Antibody Fv recognition of a DUF2384 domain-containing protein

The target is a DUF2384 domain-containing protein from Acetobacteraceae. All structures and binding effects described here are computed, and none is measured.

Target sequence: MYPVTVAKVAAALGGTRTLGAVPSTVGELAEAVAHGLPRGVVREIAANAAPRGKEARQVVADLVVSPATLKRNERLSPSASERAERLARVVALAQQALGDADQARIWLNEPHSLLDGRQPIHVAATDLGARQVERILVNIEYGLPI

Starting design: VH: EVQLVESGGGLVQPGGSLRLSCAASEFTISDYGMSWVRQAPGKGLEWVSVILYGDRTLYADSVKGRFTISRDNSKNTLYLQMNSLRAEDTGVYYCARAAASDPSYWGQGTLVTVSS VL: DIQMTQSPSSLSASVGDRVTITCQASQDKVKFFNWYQQKPGKAPKLLIFDTSNLQTGVPSRFSASGSGTDFTFTISSLQPEDIATYYCHQISRNSRTFGQGTRLEIK

The two are predicted to dock like this:
């Protein structure tokens, strides 16, 4: 099951200001991803996921798309949009599980022993890695052993 | 071995306050969800409150606004501040570590009696 | 809070009998579901977690199943040491609740 509401994922992507027409179902979100998300979602993901600072935000932005590609295109490719949605989903789930945006940002950027000492936000850059991060966050949300 | 030891129970008049403590050993309290569960004499178990990772808290409707769960990680101790106590709050209060996929650990309980 | 209705409230059965206890949730929001055994003067003991998984050291005569709002706990062949009160326990995002309990006795 999709672990957070589509509304929370859309908020992590920048909400109405960035997306325009905000998807309300998983199907609508999947269509938006296939069409290509607006390039502004990259800045919104970086703002939500990275530590403060221009350099840290750029590291997270690079997980989605190169700066050169971002400058040239108003919409992300479908593949970059898939990476954006995946990171936004992990960000939204972290915010939900920890109940606080600052705590979520801290957690996403701290090395985690169950991830072989890697940072969750970087592990989530792949589909299998995102599944591992999501499982840990669900356990956190429900007070289960981690 | 993991141990949880409750203290702070006693006799109190309605409207009074008590603070319960639960000292944990052999594990780090901040790594787990921690709960308070109570049991009135001769009655069933009633969940009271849980504190989760990142100090997110939940309360049963019957205690919301009157009880506050907290923990002091430097002392490895869980607390329950109980205000505006009522006769129906009488019971044995257990602290417990979350149980969904790990061995369930409960303390011995501490008795709270609320009566005139 | 999600209400848990546990049935029966008490039960008398003979050694070797199959015993069934049920719990029903007032809302379909349960994420994790557990079963506990409590003997007089003792803290509760976890028997089954996450709907159907036996805790380490729990005999195979204990089993459970369920989904949505309906959950079932079974002792396939009752033993004298199974005399206890049994509780179901739901965990959802915003609440955790126990059933009222089932007191199990030997005839």
């Amino acid at each position: 099951m999709y672990p957070v509401t589509v509304a929370k994922v859309a908020a992590a992507l920048g909400g109405t200001r960035t997306l325009g027409a905000v998807p309300s179902t998983v199907g609508e979100l999947a269509e938006a991803v296939a069409h290509g998300l607006p390039r502004g979602v990259v800045r919104e993901i970086a703002a939500n996921a990275a530590p403060r600072g221009k350099e840290a935000r750029q590291v997270v932005a690079d997980l989605v798309v190169s700066p050169a590609t971002l400058k040239r295109n108003e919409r992300l490719s479908p593949s970059a949009s898939e990476r954006a949605e995946r990171l936004a989903r992990v960000v939204a789930l972290a915010q939900q599980a920890l109940g606080d945006a600052d705590q979520a940002r801290i957690w996403l950027n701290e090395p985690h022993s169950l991830l072989d000492g890697r940072q969750p936000i970087h592990v989530a850059a792949t589909d299998l890695g995102a599944r591992q991060v999501e499982r840990i966050l669900v356990n956190i949300e429900y007070g289960l052993p981690i | 071995e993991v141990q949880l030891v409750e203290s702070g129970g006693g006799l109190v008049q309605p409207g009074g306050s008590l603070r319960l403590s639960c000292a944990a050993s052999e594990f780090t309290i901040s790594d787990y969800g921690m709960s308070w569960v109570r049991q009135a004499p001769g009655k069933g178990l009633e969940w009271v409150s849980v504190i989760l990772y990142g100090d997110r808290t939940l309360y049963a409707d019957s205690v919301k606004g009157r009880f506050t769960i907290s923990r002091d990680n430097s002392k490895n101790t869980l607390y329950l501040q109980m205000n505006s106590l009522r006769a129906e709050d009488t019971g044995v209060y257990y602290c417990a570590r979350a149980a969904a996929s790990d061995p369930s650990y409960w303390g011995q309980g501490t008795l709270v009696t609320v009566s005139s | 809070d999600i209400q848990m209705t546990q049935s029966p409230s008490s039960l008398s059965a003979s050694v070797g009998d199959r015993v069934t206890i049920t719990c029903q949730a007032s809302q379909d929001k349960v994420k994790f579901f557990n079963w506990y055994q409590q003997k007089p003067g003792k803290a509760p003991k976890l028997l089954i977690f996450d709907t159907s998984n036996l805790q380490t050291g729990v005999p195979s005569r204990f089993s459970a199943s369920g989904s949505g709002t309906d959950f079932t706990f079974t002792i396939s062949s009752l033993q004298p040491e199974d005399i206890a009160t049994y509780y179901c326990h739901q965990i959802s995002r915003n609440s955790r609740t126990f059933g009222q309990g089932t007191r199990l006795e030997i005839k």

Residues are numbered sequentially along each chain, not by an antibody convention. Those marked VH or VL belong to the binder, and all others to the target.

The starting design sits on the target's C-terminal end, where a helix gives way to a short tail. VH Y53 lies against L98 and I140, while VH Y32, VH A100 and VH D102 cover L144 and P145. VL K31 and VL F32 flank Y142. VL R93 forms a salt bridge with E141, and VH R56 and VL R96 hydrogen-bond to the backbone of E141 and Y142, respectively. Each candidate is made from, and compared with, the best design so far, called the template.

(1) The first candidate combines VH S101→L/VL F32→W/VL R96→P. In the template, the serine grazes P145, the phenylalanine rests on Y142 and L144, and the arginine bonds to the Y142 backbone. The predicted effect is negative, and no reliable pose emerges. Proline cannot donate the arginine's hydrogen bond and tryptophan may crowd Y142, but their contributions cannot be separated.

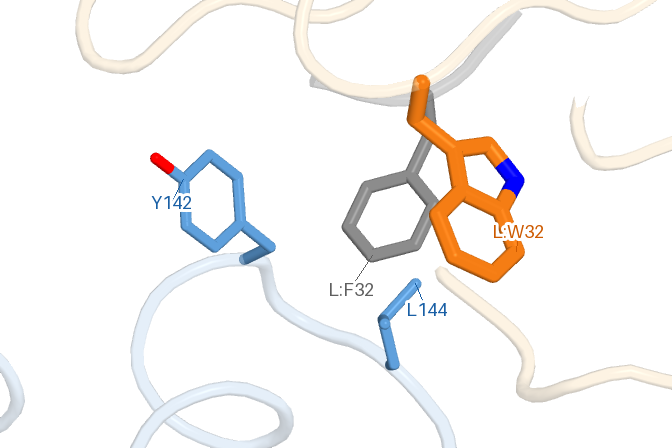
VL F32→W near target Y142 and L144, overlaid on the template's pose, with the old side chain gray, the new orange and target residues blue. Each close-up shows one of several predicted models, with close polar atoms joined by dashes; the text counts only contacts that most of the models share.

(2) VH S101→D alone adds a negative charge where serine only brushes P145. The predicted effect is neutral, and the template stays. Aspartate is just as peripheral, apparently finding no partner for its charge in this pose.

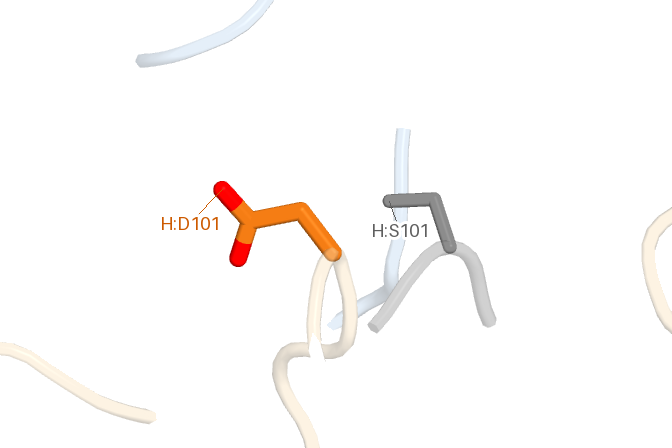
VH S101→D, with the old binder overlaid on the new pose and no target residue close enough to draw.

(3) VH A100→I enlarges a side chain that rests against L144. This too is neutral in its predicted effect and is not retained. Isoleucine touches the same leucine, and VL I91 gains contact with Y142. The added bulk seems to be tolerated here without being useful.

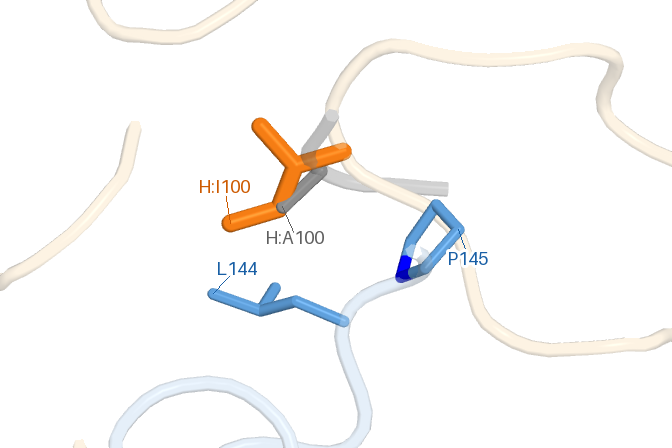
VH A100→I beside target L144 and P145, with the old binder overlaid on the new pose.

(4) VH Y32→V/VH Y53→S/VL R93→H replaces a tyrosine on P145, a tyrosine on L98 and I140, and the arginine paired with E141. The predicted effect is negative, with no dependable placement of the binder. Shrinking the aromatic side chains gives up nonpolar surface, and histidine is mostly uncharged at neutral pH; any of these losses could be responsible.

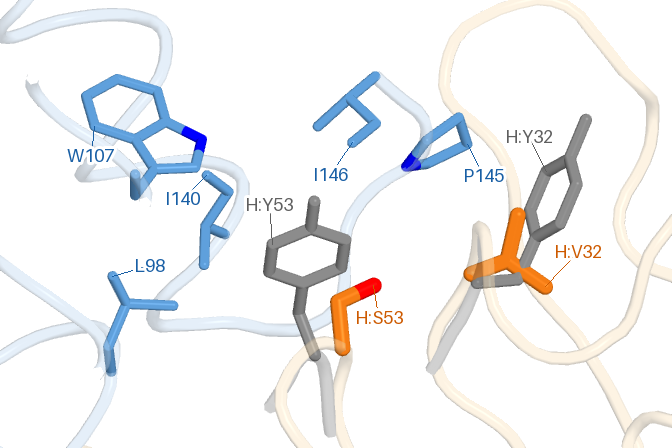
VH Y53→S/VH Y32→V overlaid on the template's pose, with target L98, W107, I140, P145 and I146.

(5) VH R56→K keeps the positive charge of a CDR-H2 residue that bonds to the E141 backbone. The substitution has a negative predicted effect and leaves the pose uncertain. Charge alone appears insufficient: arginine reaches farther than lysine, and its flat guanidinium group offers more ways to meet a backbone carbonyl.

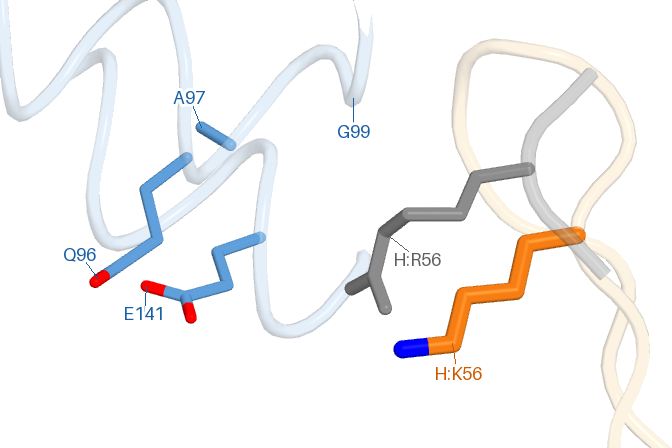
VH R56→K near target Q96, A97, G99 and E141.

(6) VL R93→M alters the CDR-L3 arginine that both lies along E141 and pairs with its charge. Here the predicted effect is negative, and the complex has no convincing pose. Methionine preserves a long, flexible chain but cannot form a salt bridge, which suggests that the charged tip matters.

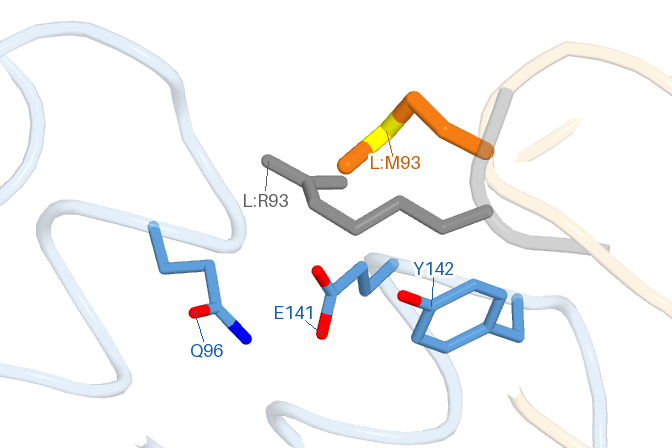
VL R93→M near target Q96, E141 and Y142.

(7) VL F32→V puts a small branched group in place of the CDR-L1 ring touching Y142 and L144. The predicted effect is negative, again without a trustworthy pose. Valine is hydrophobic too, but is probably too short to cover the target's tyrosine as phenylalanine does.

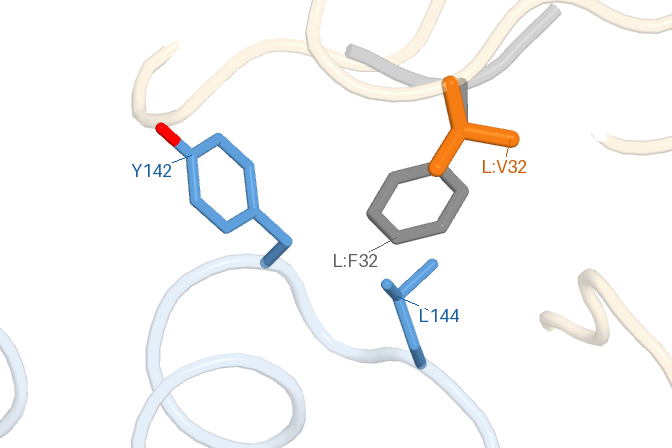
VL F32→V beside target Y142 and L144.

(8) VH A99→G/VH S104→P/VL S92→R changes two CDR-H3 residues with no steady target contact and a CDR-L3 serine that skims Y142. The predicted effect is positive, and this candidate becomes the template.

The binder shifts on the target. VH G99 makes backbone-to-backbone hydrogen bonds with L144 and P145, and VH P104 settles against P145, while VL R92 remains marginal. VH A96, VH A98 and VL K31 gain contacts with I146, G143 and M1, respectively, and VH Y32 leaves P145. Glycine may let the loop approach the tail while proline stiffens it, although no substitution is tested alone.

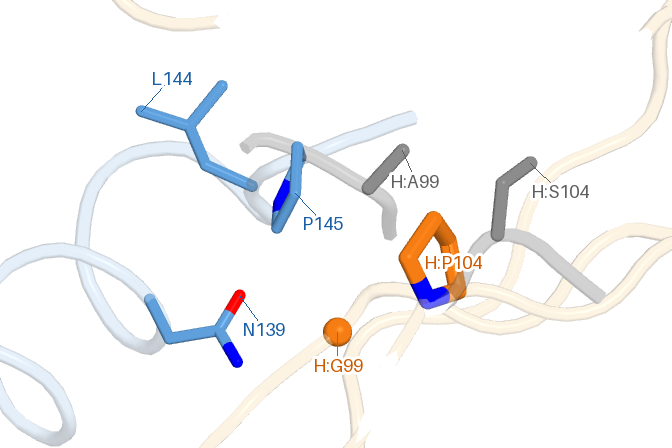
VH A99→G/VH S104→P with target N139, L144 and P145, the old binder overlaid on the new pose.

(9) In VH S101→E/VL S95→T, neither original serine has a steady contact with the target. The pair gives a positive predicted effect and is carried forward. VH E101 just reaches R135, and VL T95 remains out of contact; VL R93 gains Y142 as VL F32 loses L144. Attraction between glutamate and R135 is plausible, but so faint a contact does not fully explain the gain or settle which substitution supplies it.

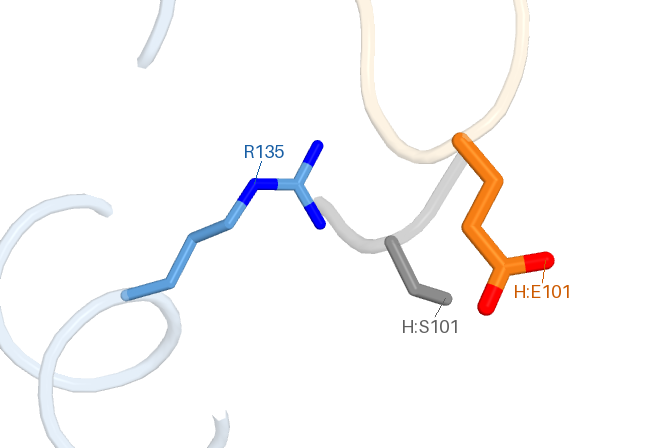
VH S101→E near target R135.

(10) VH A100→I returns, now in a template where the alanine makes a backbone hydrogen bond to R135. This time the predicted effect is positive, and isoleucine joins the template. It packs against R135, I136 and N139, and VH D31 gains a backbone hydrogen bond to N139. The contrast with candidate 3 probably reflects the shifted pose, which offers the larger side chain a helical face to cover.

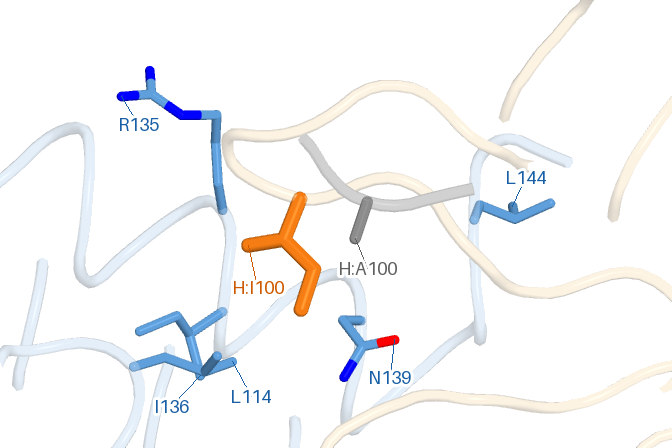
VH A100→I among target L114, R135, I136, N139 and L144.

(11) VH Y53→F/VH R97→L/VL D50→S removes the hydroxyl from a ring touching L98, W107 and I140, along with charged residues that graze the tail and M1, respectively. The predicted effect is strongly negative. VH F53 keeps L98 and I140 but loses W107, VH L97 only skims I146, and VL S50 has no steady contact. VH D31 also loses its bond to N139, and VH A98 leaves G143 and L144. These scattered losses suggest a disturbed loop arrangement, with no single cause established.

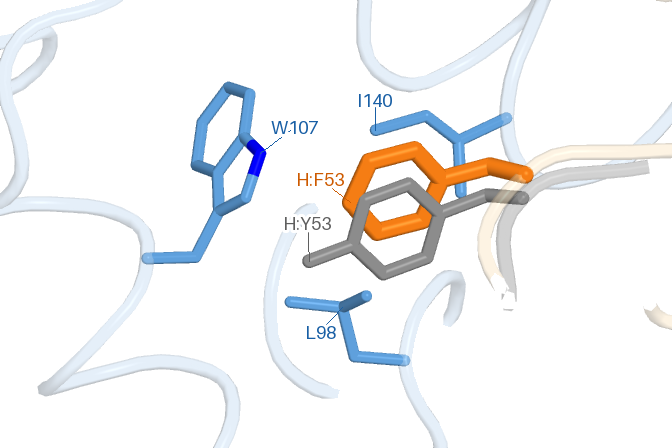
VH Y53→F beside target L98, W107 and I140.

(12) VH R56→N/VH A98→Y/VH E101→W replaces the arginine bonded to the E141 backbone, an alanine against G143 and L144, and a glutamate that now touches Q132 and forms a salt bridge with R135. The combination is strongly negative in its predicted effect.

VH N56 loses contact, whereas VH Y98 extends to P145 and VH W101 covers Q132, R135 and I136. The salt bridge disappears, as do the VH G99 bond to P145 and the VH I100 contact with I136. Extra aromatic surface, even with VL F49 now on I146, seems unable to make up for the lost polar interactions.

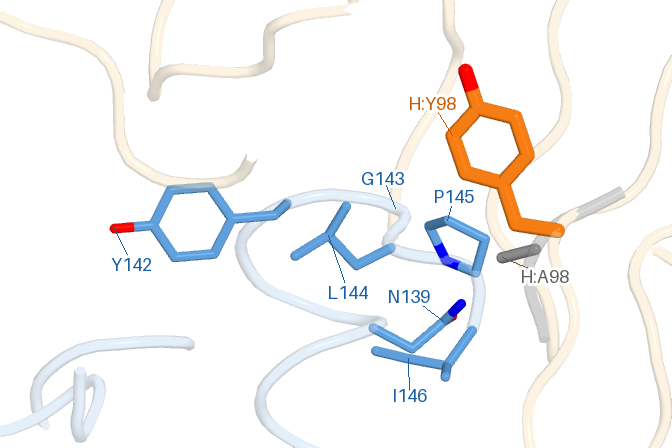
VH A98→Y among target N139, Y142, G143, L144, P145 and I146.

(13) VH S35→G/VH E101→D/VL N34→S shortens the glutamate that meets Q132 and R135, as well as residues lightly touching I146 and P145. The predicted effect is negative. VH D101 preserves the salt bridge but gives up Q132, and the other two positions stay marginal. VH D31 and VH G33 lose their backbone bonds to N139, although VH G99 and VL Y36 gain bonds to the tail. The shorter acid may pull the binder out of register, but the accompanying substitutions could also contribute.

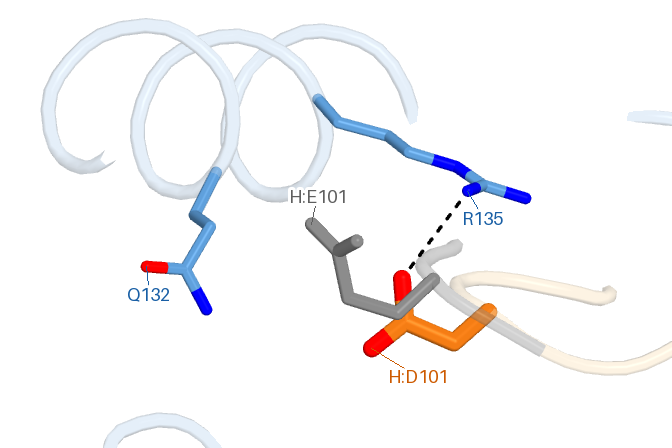
VH E101→D near target Q132 and R135.

(14) VH D31→E/VH G99→T lengthens a CDR-H1 residue that touches L114 and bonds to S113 and N139, and adds a side chain to the glycine paired with the P145 backbone. A strongly negative effect is predicted. VH E31 retains only S113, the backbone bond of VH T99 moves to L144, and VH G33 loses N139. Both positions appear to depend on a close fit, which either enlargement could upset.

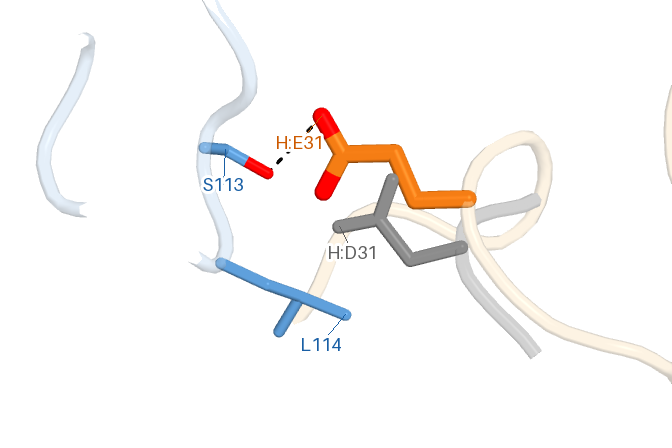
VH D31→E beside target S113 and L114.

(15) VH L52→F/VH Y53→D/VL R92→Y changes a leucine resting on Y142, the tyrosine against L98, W107 and I140, and an arginine at the fringe of Y142. The predicted effect is strongly negative, and no credible pose is found. Aspartate would bring charge to a hydrophobic patch, and the new rings might crowd Y142; either explanation remains an inference.

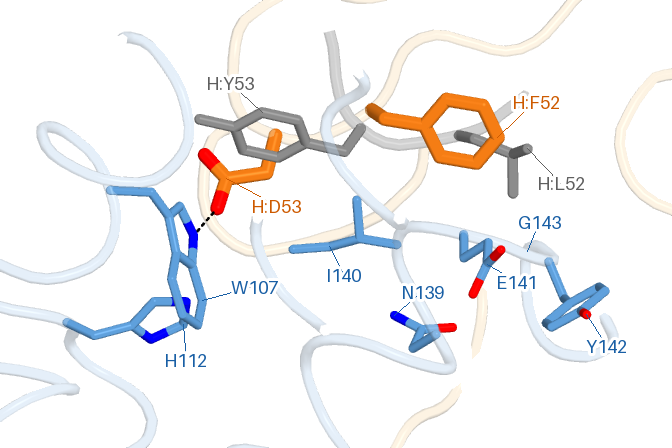
VH L52→F/VH Y53→D near target W107, H112, N139, I140, E141, Y142 and G143.

(16) VH G99→A/VH E101→T/VH P104→D alters the glycine bonded to P145, the glutamate on Q132 and R135, and the proline against P145 and I146. For this candidate the predicted effect is strongly negative. VH A99 merely brushes P145, VH T101 has only glancing contacts with R135 and I146, and VH D104 disengages. Losing the backbone bond, salt bridge and proline packing together probably loosens CDR-H3 from both helix and tail.

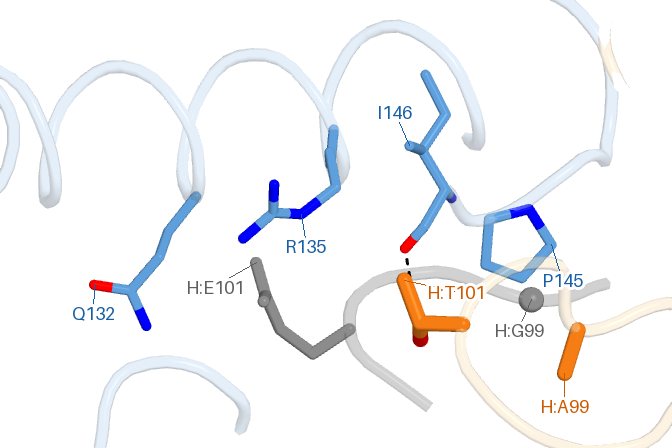
VH G99→A/VH E101→T with target Q132, R135, P145 and I146.

(17) VH P104→F/VL R96→V replaces the proline lying on P145 and I146 and the arginine bonded to the Y142 backbone. The predicted effect is strongly negative, with the binder's placement unresolved. Phenylalanine may be too large beside the tail, and valine, like proline in candidate 1, cannot supply the arginine's hydrogen bond. Neither substitution is isolated.

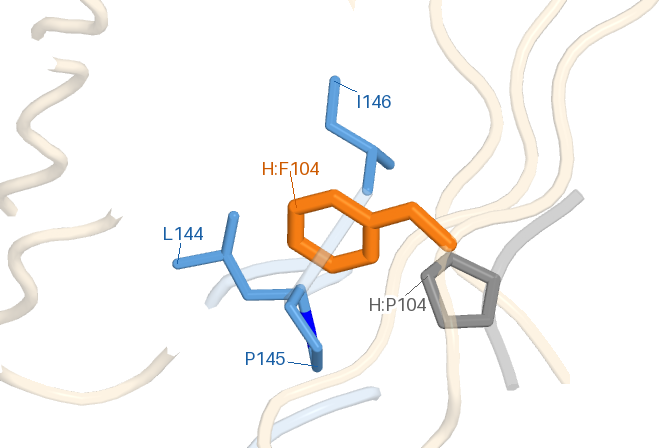
VH P104→F overlaid on the template's pose, with target L144, P145 and I146.

The best design is candidate 10, which carries VH A99→G/VH A100→I/VH S101→E/VH S104→P/VL S92→R/VL S95→T. Its predicted binding is far better than that of the start, and its modelled interface is moderately confident.

Final design: VH: EVQLVESGGGLVQPGGSLRLSCAASEFTISDYGMSWVRQAPGKGLEWVSVILYGDRTLYADSVKGRFTISRDNSKNTLYLQMNSLRAEDTGVYYCARAGIEDPPYWGQGTLVTVSS VL: DIQMTQSPSSLSASVGDRVTITCQASQDKVKFFNWYQQKPGKAPKLLIFDTSNLQTGVPSRFSASGSGTDFTFTISSLQPEDIATYYCHQIRRNTRTFGQGTRLEIK

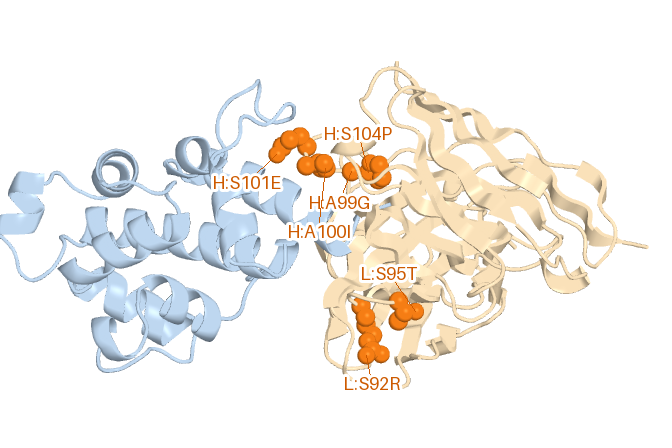
The whole final complex, with the target pale blue, the binder pale orange and side chains that differ from the start as orange spheres.

Against this target, the predictions favor a binder that encloses the tail while gripping the preceding helix. In CDR-H3, that means small residues at VH 98 and 99 to approach the tail's backbone, a branched hydrophobe at VH 100 against R135, I136 and N139, glutamate at VH 101 for Q132 and R135, and proline at VH 104 on P145 and I146. Framework residues VH W106 and VL Y36 pack against I146 and bond to its backbone.

Around this core, the predictions favor arginines at VH 56, VL 93 and VL 96 for E141 and the Y142 backbone, phenylalanine at VL 32 against Y142, tyrosine at VH 53 on L98, W107 and I140, and aspartate at VH 31 beside S113, L114 and N139. They argue against replacing those arginines, shrinking the aromatic contacts or adding bulk where CDR-H3 meets the tail. Single substitutions support the preferences at VH 56, VH 100, VL 32 and VL 93; the rest depend on combined changes and modelled contacts.